# Fitting a nanobody to a bacterial nucleotidyltransferase

The site on this bacterial nucleotidyltransferase poses a problem of mixed chemistry. Its helices display alanines and larger hydrophobic side chains among charged and polar groups, so a binder must cover nonpolar surface without burying polar atoms unpaired.

Target sequence: MRPETLVRDYRAACDKLAAAMRKKDPSELERAGAIQYFELAFELGWKACKAKAEELGLTEVRSPRAALREAMAQKWIRDETRWLEMLEARNRMAHVYSAEQALEVFGRLADFSRALGQLAQALEGLAETK

Starting nanobody: QVQLQESGGGLVQPGGSLRLSCAASGRSISLSVMSWFRQAPGKEREFVAVALGISGMKFYADSVQGRFTVSRDDAKNTVYLQMNSLKPEDTAVYYCAILAIEEGFNFKVYWGQGTQVTVSA

Structure prediction before any mutation:
Amino acid sequence: MRPETLVRDYRAACDKLAAAMRKKDPSELERAGAIQYFELAFELGWKACKAKAEELGLTEVRSPRAALREAMAQKWIRDETRWLEMLEARNRMAHVYSAEQALEVFGRLADFSRALGQLAQALEGLAETK
Amino acid sequence: QVQLQESGGGLVQPGGSLRLSCAASGRSISLSVMSWFRQAPGKEREFVAVALGISGMKFYADSVQGRFTVSRDDAKNTVYLQMNSLKPEDTAVYYCAILAIEEGFNFKVYWGQGTQVTVSA
């Protein structure tokens, strides 16, 4: 997929997550939707990083963890701790079984949304300089 | 357009089991949020269970945790609700709902027509 298309779709997913996080007193379905937007944005984000790295001749970005490492090296992200938390949350989601556990995941999404938006801005800045 | 068809409801004794199915048509349900809700007489529709499309994350209302299991079969475009250890309090019309991603990453909710579950001696 072309990097411009990936970055555009990534920004769109980030915007939807941010909008979902502004909803007051969300229903269970709205919370599930917000978590789904996070999953989508996270997948698009690391794939956008991969595509940008490939434009730079870097071919070793083959996983979310490798994408995080490269994004840090390229200074596309600044908050390593938040991104490691997102990776852990993404990896644990298949094991969430209760409304209480889902609320814990949901409670992290506002911070995650901000970190995802910062990467979107950085990648958009790269597109403008090309 | 998504159309949802529930089936599997019926009359069952306390302690019994039922398996509900919800077949989707019109588009693939992969990546969609699939959920079950129920509405008892005189009460508002309430959440029962959800299965997310990307991670497979599942969660349940406290009242059904440990007794109900949601599952999905994306190849058959179908979601299921296995209901065990049924109680009279589980008597309700059960609705399948999906949260589908539309153009522009907007969610749109689609509801099924419902299937009656009655738990009585």

All structures and binding changes here are computed, and none is confirmed by measurement. Numbering is sequential along each chain, and residues belong to the nanobody unless assigned to the target.

## Val50Ile

The Val50Ile mutant is predicted to bind about as well as the starting design. In CDR2, valine only grazes target Ala32, whereas isoleucine rests against target Glu28 and Ala32. Contacts lost by Met57 and Phe59 may offset this gain. Valine stays.

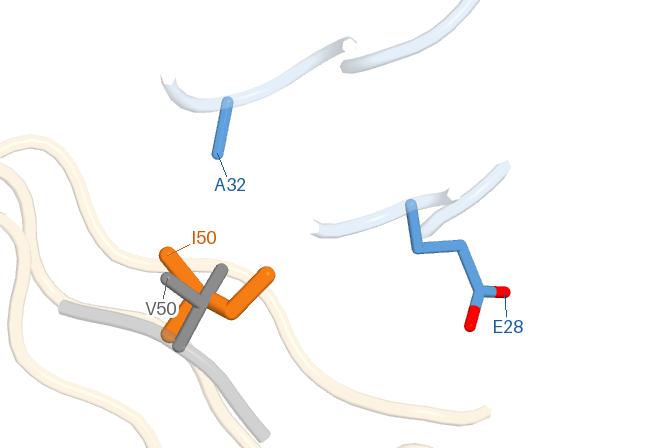
Val50Ile beside target Glu28 and Ala32, with the old side chain gray, the new one orange and target residues blue. Throughout, dashed lines are the polar contacts of just the one model drawn; only those that persist from model to model count as bonds in the text.

## Ile54Leu/Asn106Asp

With Ile54Leu/Asn106Asp, affinity is expected to stay about level. Leu54 trades packing against target Gln36 for a backbone hydrogen bond to target Glu39. Asp106 turns a hydrogen bond with target Lys16 into a salt bridge, whose benefit may be spent on desolvating the charges. Neither mutation is kept.

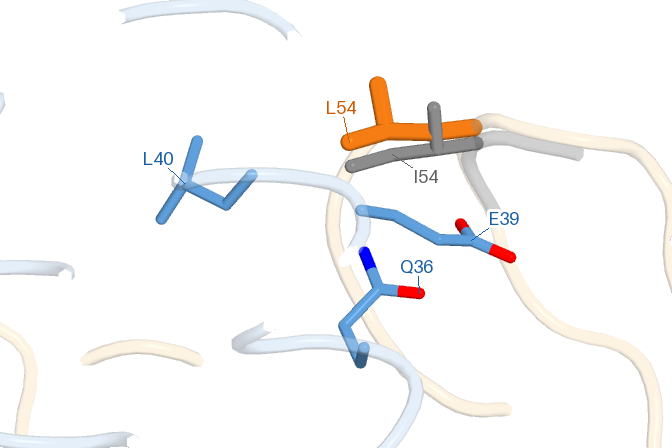
Ile54Leu with target Gln36, Glu39 and Leu40.

## Ser55Gly/Phe107Leu

Modeling suggests that Ser55Gly/Phe107Leu gains affinity, making it the best design so far. Gly55 gives up serine's hydrogen bonds to target Glu39. In CDR3, Leu107 loses target Gln36 but preserves the contacts with target Gly33 and Tyr37. Elsewhere, Tyr60 forms a backbone hydrogen bond with target Tyr97. Smaller side chains may let the nanobody settle more favorably, although neither mutation can be credited alone.

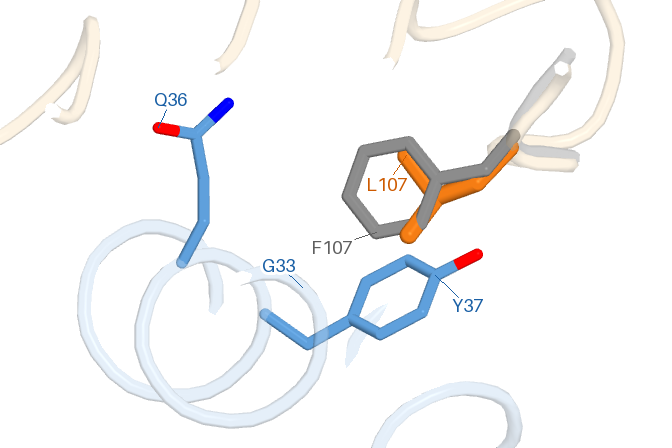
Phe107Leu with target Gly33, Gln36 and Tyr37.

## Ser32Gln/Gly53Ser

In the Ser32Gln/Gly53Ser mutant, predicted recognition is far poorer than in the best design so far. Position 32 still skims target Gln36, and position 53 keeps its backbone hydrogen bond to that residue. The contacts do not explain the loss.

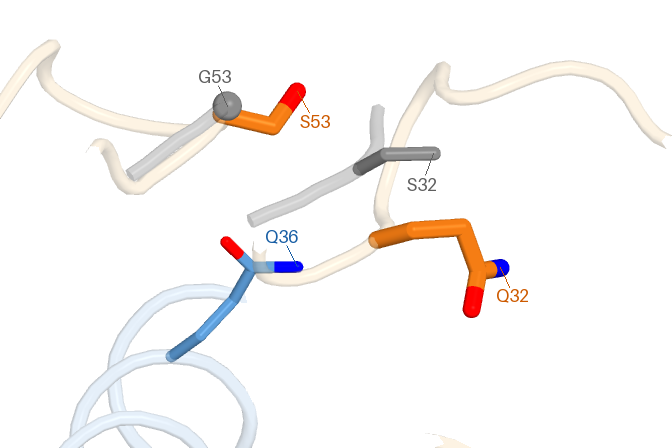
Ser32Gln and Gly53Ser near target Gln36.

## Ser32Leu/Ser35Val

If the binder takes on Ser32Leu/Ser35Val, its modeled engagement is impaired. Within CDR1, Leu32 remains marginal to target Gln36, while Val35 packs against target Leu29, which serine scarcely reaches. The added contact apparently fails to repay some cost at one or both positions.

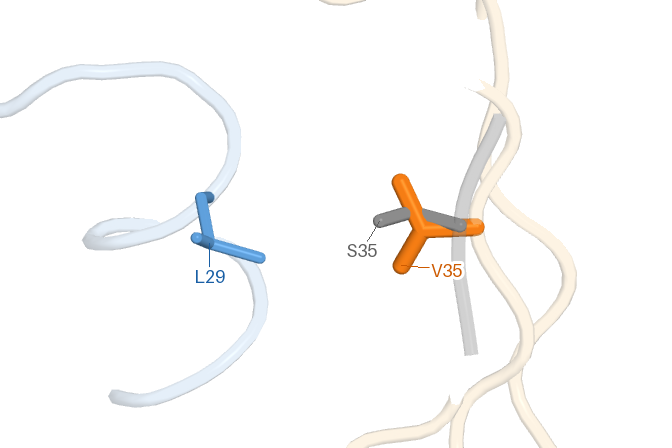
Ser35Val beside target Leu29.

## Ser35Asn

For Ser35Asn, the predicted outcome is a large loss of affinity. Asparagine only brushes target Leu29 and Ala32, and Phe59 loses target Ala99. Position 35 may have little room for anything larger than serine, particularly an amide facing nonpolar groups.

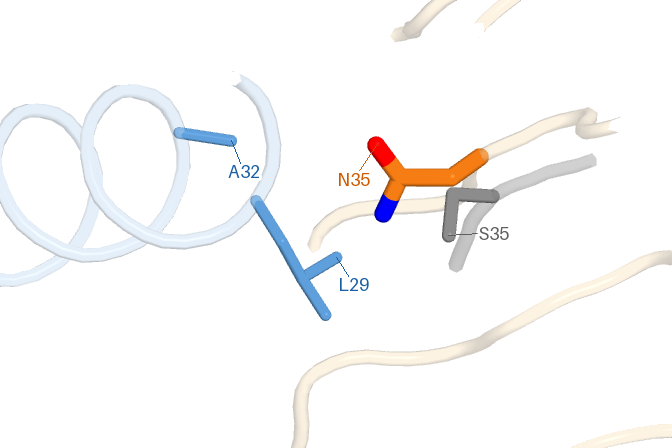
Ser35Asn with target Leu29 and Ala32.

## Phe59Tyr/Gly104Thr

The Phe59Tyr/Gly104Thr mutant brings no clear predicted gain or loss. Tyr59 adds a hydrogen bond to target Glu28 but leaves target Ala32, plausibly an even exchange. Thr104, like glycine, hardly meets target Lys16. Neither mutation is carried forward.

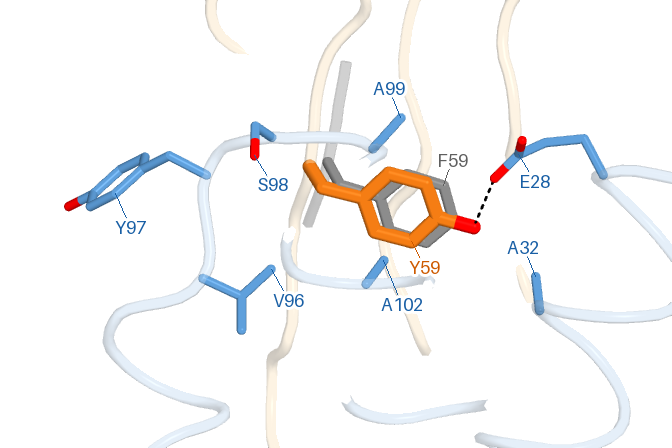
Phe59Tyr with target Glu28, Ala32, Tyr97 and neighbors.

## Ser35Arg

With Ser35Arg, affinity is expected to fall sharply. No reliable bound arrangement emerges, so new contacts cannot be assigned. A long, charged side chain replacing serine near target Leu29 is consistent with crowding at this position.

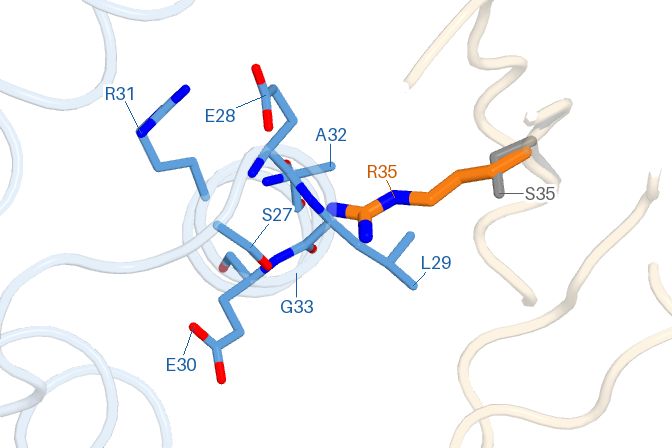
Ser35Arg laid onto the earlier design's pose, beside target Ser27 through Gly33.

## Val33Pro

Modeling suggests that Val33Pro gains affinity, and it joins the best design so far. Proline packs against target Gln36 as valine does. Around it, Ser35, Phe47 and Val50 gain contacts with target Leu29, Ala99 and Ala32, respectively, while some CDR2 contacts lapse. The ring restricts the backbone and may hold CDR1 in a suitable shape.

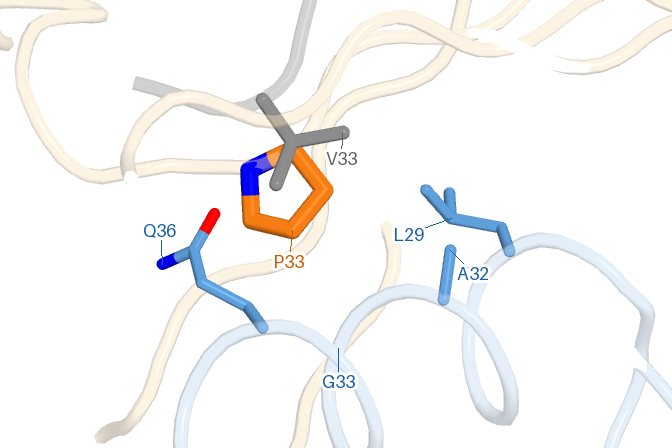
Val33Pro with target Leu29, Ala32, Gly33 and Gln36.

## Ile101Leu/Phe105Leu

In the Ile101Leu/Phe105Leu mutant, predicted recognition improves, and both CDR3 mutations are kept. Leu101 retains target Lys16 but releases target Tyr37, while Leu105 covers target Asp15 and Lys16 as phenylalanine does. Pro33 now reaches target Ala32. The leucines may fit lysine's hydrocarbon stem better, though their contributions cannot be separated.

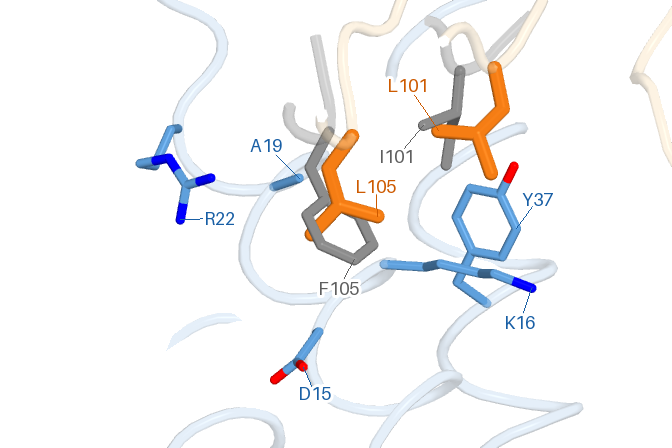
Ile101Leu and Phe105Leu with target Asp15, Lys16, Ala19, Arg22 and Tyr37.

## Lys58Gly/Leu101Pro

If the binder takes on Lys58Gly/Leu101Pro, its modeled engagement is severely impaired. Position 58 remains peripheral to target Val96 and Tyr97, but Pro101 surrenders most contact with target Lys16. Ile54 also loses a backbone hydrogen bond to target Gln36. Both mutations change backbone freedom, so either could distort the binding surface.

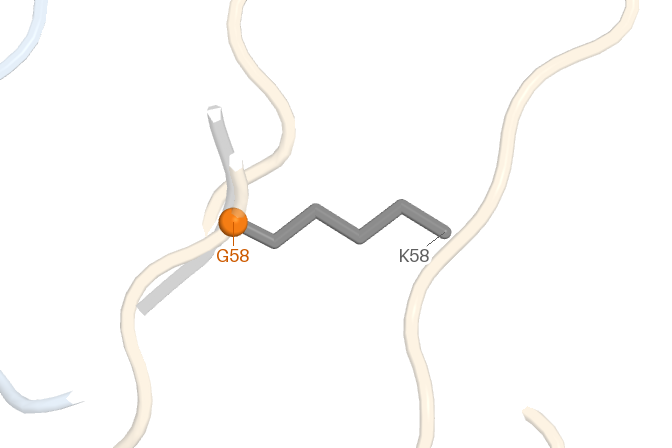
Lys58Gly, with no target residue close enough to draw.

## Leu31Glu/Leu52Lys

For Leu31Glu/Leu52Lys, the prediction is a large loss of affinity. Glu31 preserves the backbone hydrogen bond to target Gln36. Lys52 exchanges target Ala32 for target Ile35 and forms a salt bridge with target Glu39. Burying a charge in leucine's place may cost more than the bridge returns, although Glu31 could also contribute.

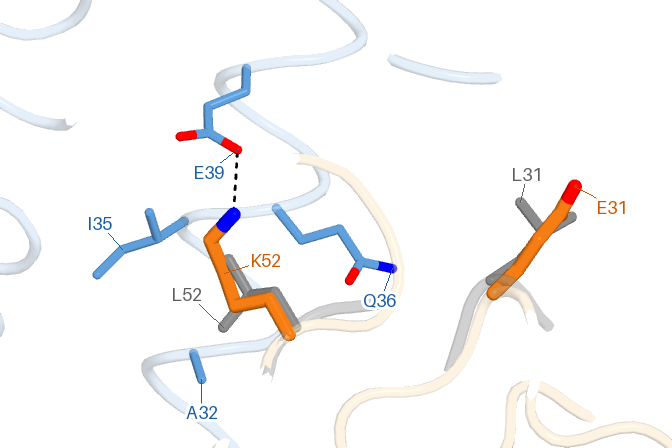
Leu31Glu and Leu52Lys with target Ala32, Ile35, Gln36 and Glu39.

## Gly55Ser/Leu105Phe

The Gly55Ser/Leu105Phe mutant is predicted to bind worse and is dropped. Both mutations restore starting residues. Ser55 regains a hydrogen bond to target Glu39 and Phe105 keeps leucine's partners, but Pro33 and Met57 lose nonpolar contacts. That lost packing may outweigh the recovered bond.

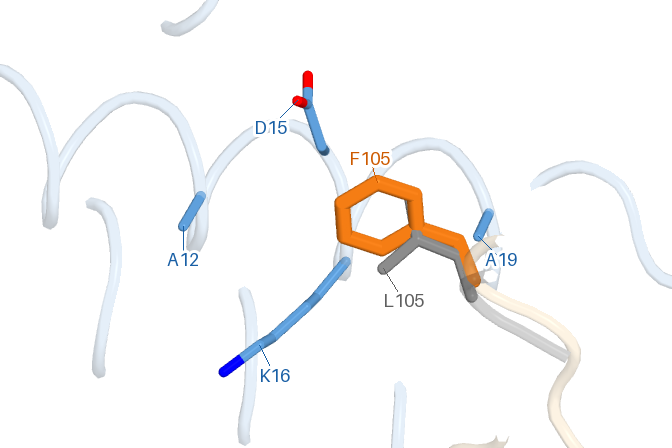
Leu105Phe with target Ala12, Asp15, Lys16 and Ala19.

## Leu52Tyr

With Leu52Tyr, affinity is expected to drop steeply. Tyrosine keeps target Ala32 but leaves target Gln36 for target Ile35 and Glu39. The nanobody shifts, and Ser35, Phe47 and Val50 lose the contacts gained with Pro33. The ring is probably too bulky for the space leucine occupies.

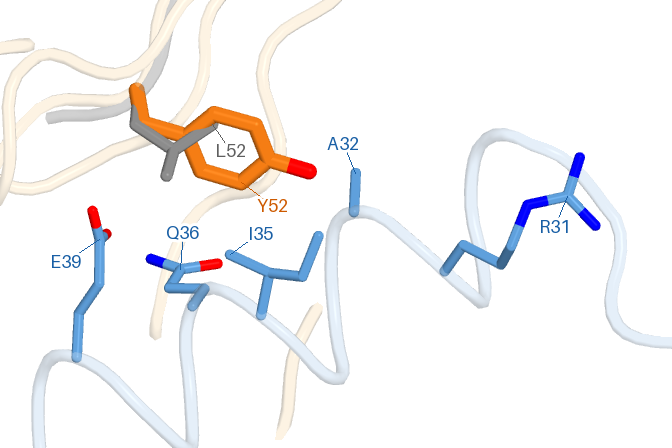
Leu52Tyr near target Ala32, Ile35, Gln36 and Glu39, with the old binder laid onto the new pose.

## Gly55Asn/Phe59Thr

Modeling suggests that Gly55Asn/Phe59Thr loses a great deal of affinity. Asn55 adds a hydrogen bond to target Glu39. However, where phenylalanine spans target Ala32, Tyr97, Ser98, Ala99 and Ala102, Thr59 reaches only target Ala99. Removing that broad aromatic surface is a likely cause, though it is not tested alone.

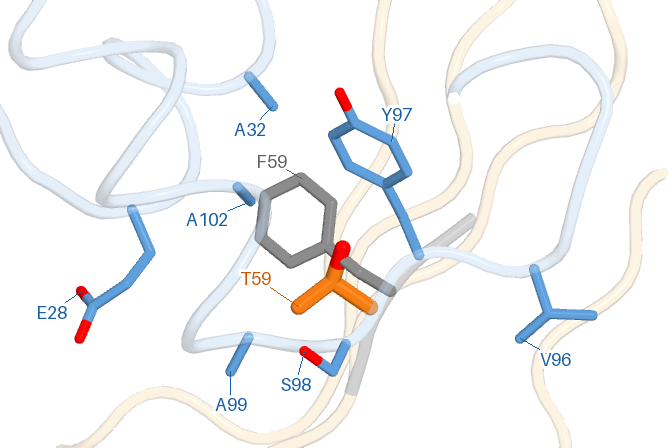
Phe59Thr with target Ala32, Tyr97, Ser98, Ala99 and Ala102.

## Val50Leu/Leu105Ile

In the Val50Leu/Leu105Ile mutant, predicted recognition is far poorer. Val50 ordinarily rests on target Ala32, and Leu105 on target Asp15 and Lys16, but the mutant cannot be placed with confidence. Both mutations alter side-chain branching, so shape may matter even when hydrophobicity is conserved.

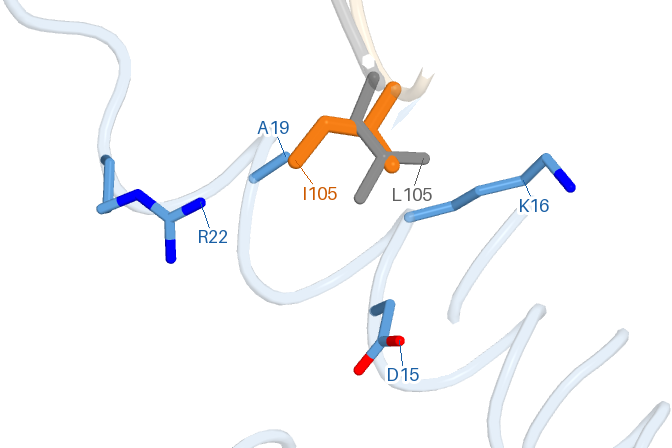
Leu105Ile with target Asp15, Lys16, Ala19 and Arg22.

## Gly55Ser/Val109Pro

If the binder takes on Gly55Ser/Val109Pro, its modeled engagement is greatly weakened. Ser55 bonds to target Glu39 and meets target Met93, while Pro109 largely abandons valine's packing against target Leu29 and Glu30. The nanobody moves, loosening Pro33, Ser35 and Phe47. Proline may disturb the base of CDR3, but serine could share responsibility.

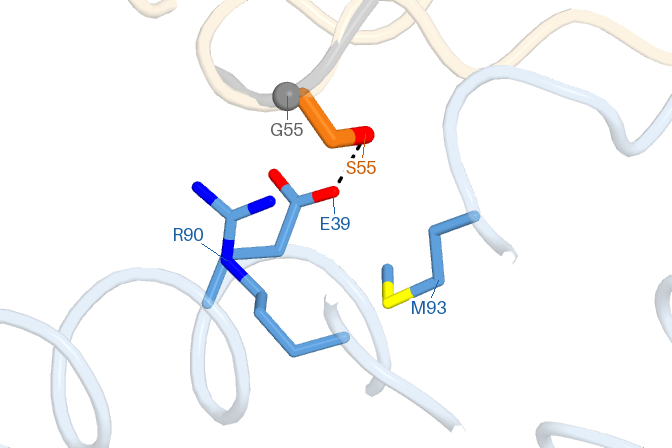
Gly55Ser near target Glu39, Arg90 and Met93, with the old binder laid onto the new pose.

## Leu52Gln/Phe59Trp

For Leu52Gln/Phe59Trp, the predicted outcome is a loss of affinity. Gln52 hydrogen-bonds to the backbone of target Ala32 but leaves target Gln36, while Trp59 bonds to target Glu28 but leaves target Tyr97. The nanobody again shifts, and the new bonds apparently cannot replace packing lost at Pro33, Ser35 and Phe47.

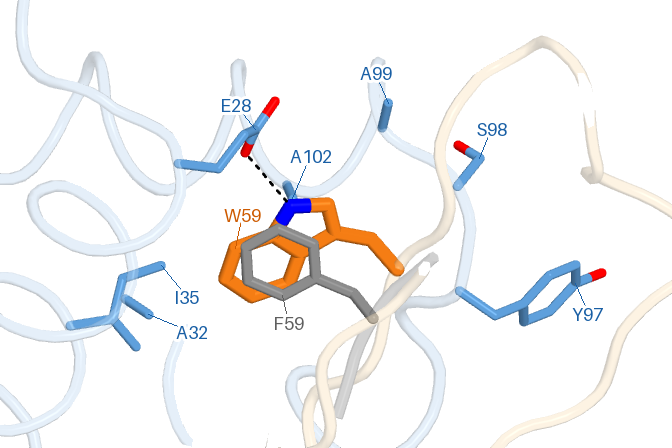
Phe59Trp with target Glu28, Ala32, Ile35, Tyr97 and neighbors.

## The resulting design

The overall best design is Val33Pro/Ser55Gly/Ile101Leu/Phe105Leu/Phe107Leu. It has a confidently modeled interface and is predicted to bind far better than the starting nanobody.

Final sequence: QVQLQESGGGLVQPGGSLRLSCAASGRSISLSPMSWFRQAPGKEREFVAVALGIGGMKFYADSVQGRFTVSRDDAKNTVYLQMNSLKPEDTAVYYCAILALEEGLNLKVYWGQGTQVTVSA

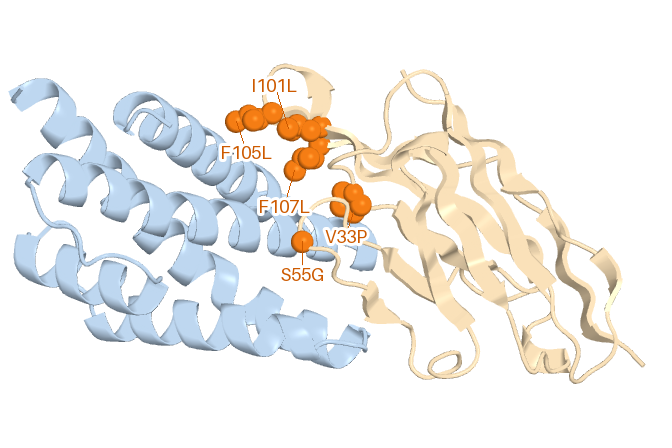
The final complex, with the target pale blue, the binder pale orange and the mutated side chains as orange spheres.

## What this target wants

The predictions favor a closely fitted nonpolar surface. Pro33, Val50 and Leu52 surround target Ala32, while Phe37, Leu99 and Val109 cover target Leu29. Met57 lies against target Ile35, Met93 and Val96, and phenylalanine or tyrosine at position 59 spans the loop around target Tyr97. Leucines at positions 101, 105 and 107 suit the patch formed by target Asp15, Lys16, Ala19 and Tyr37.

The favored hydrogen bonds come from the nanobody backbone, joining positions 31, 53 and 54 to target Gln36 and position 60 to target Tyr97 and Ala99. Added side-chain hydrogen bonds and salt bridges accompany no predicted improvement, although all arise in double mutants.

The predictions also favor keeping Ser35 small and, less certainly, keeping glycine at positions 53 and 55. They argue against a bulky ring at position 52 and, on evidence from paired mutations, against polar residues there, a small residue at 59, or proline at 101 or 109.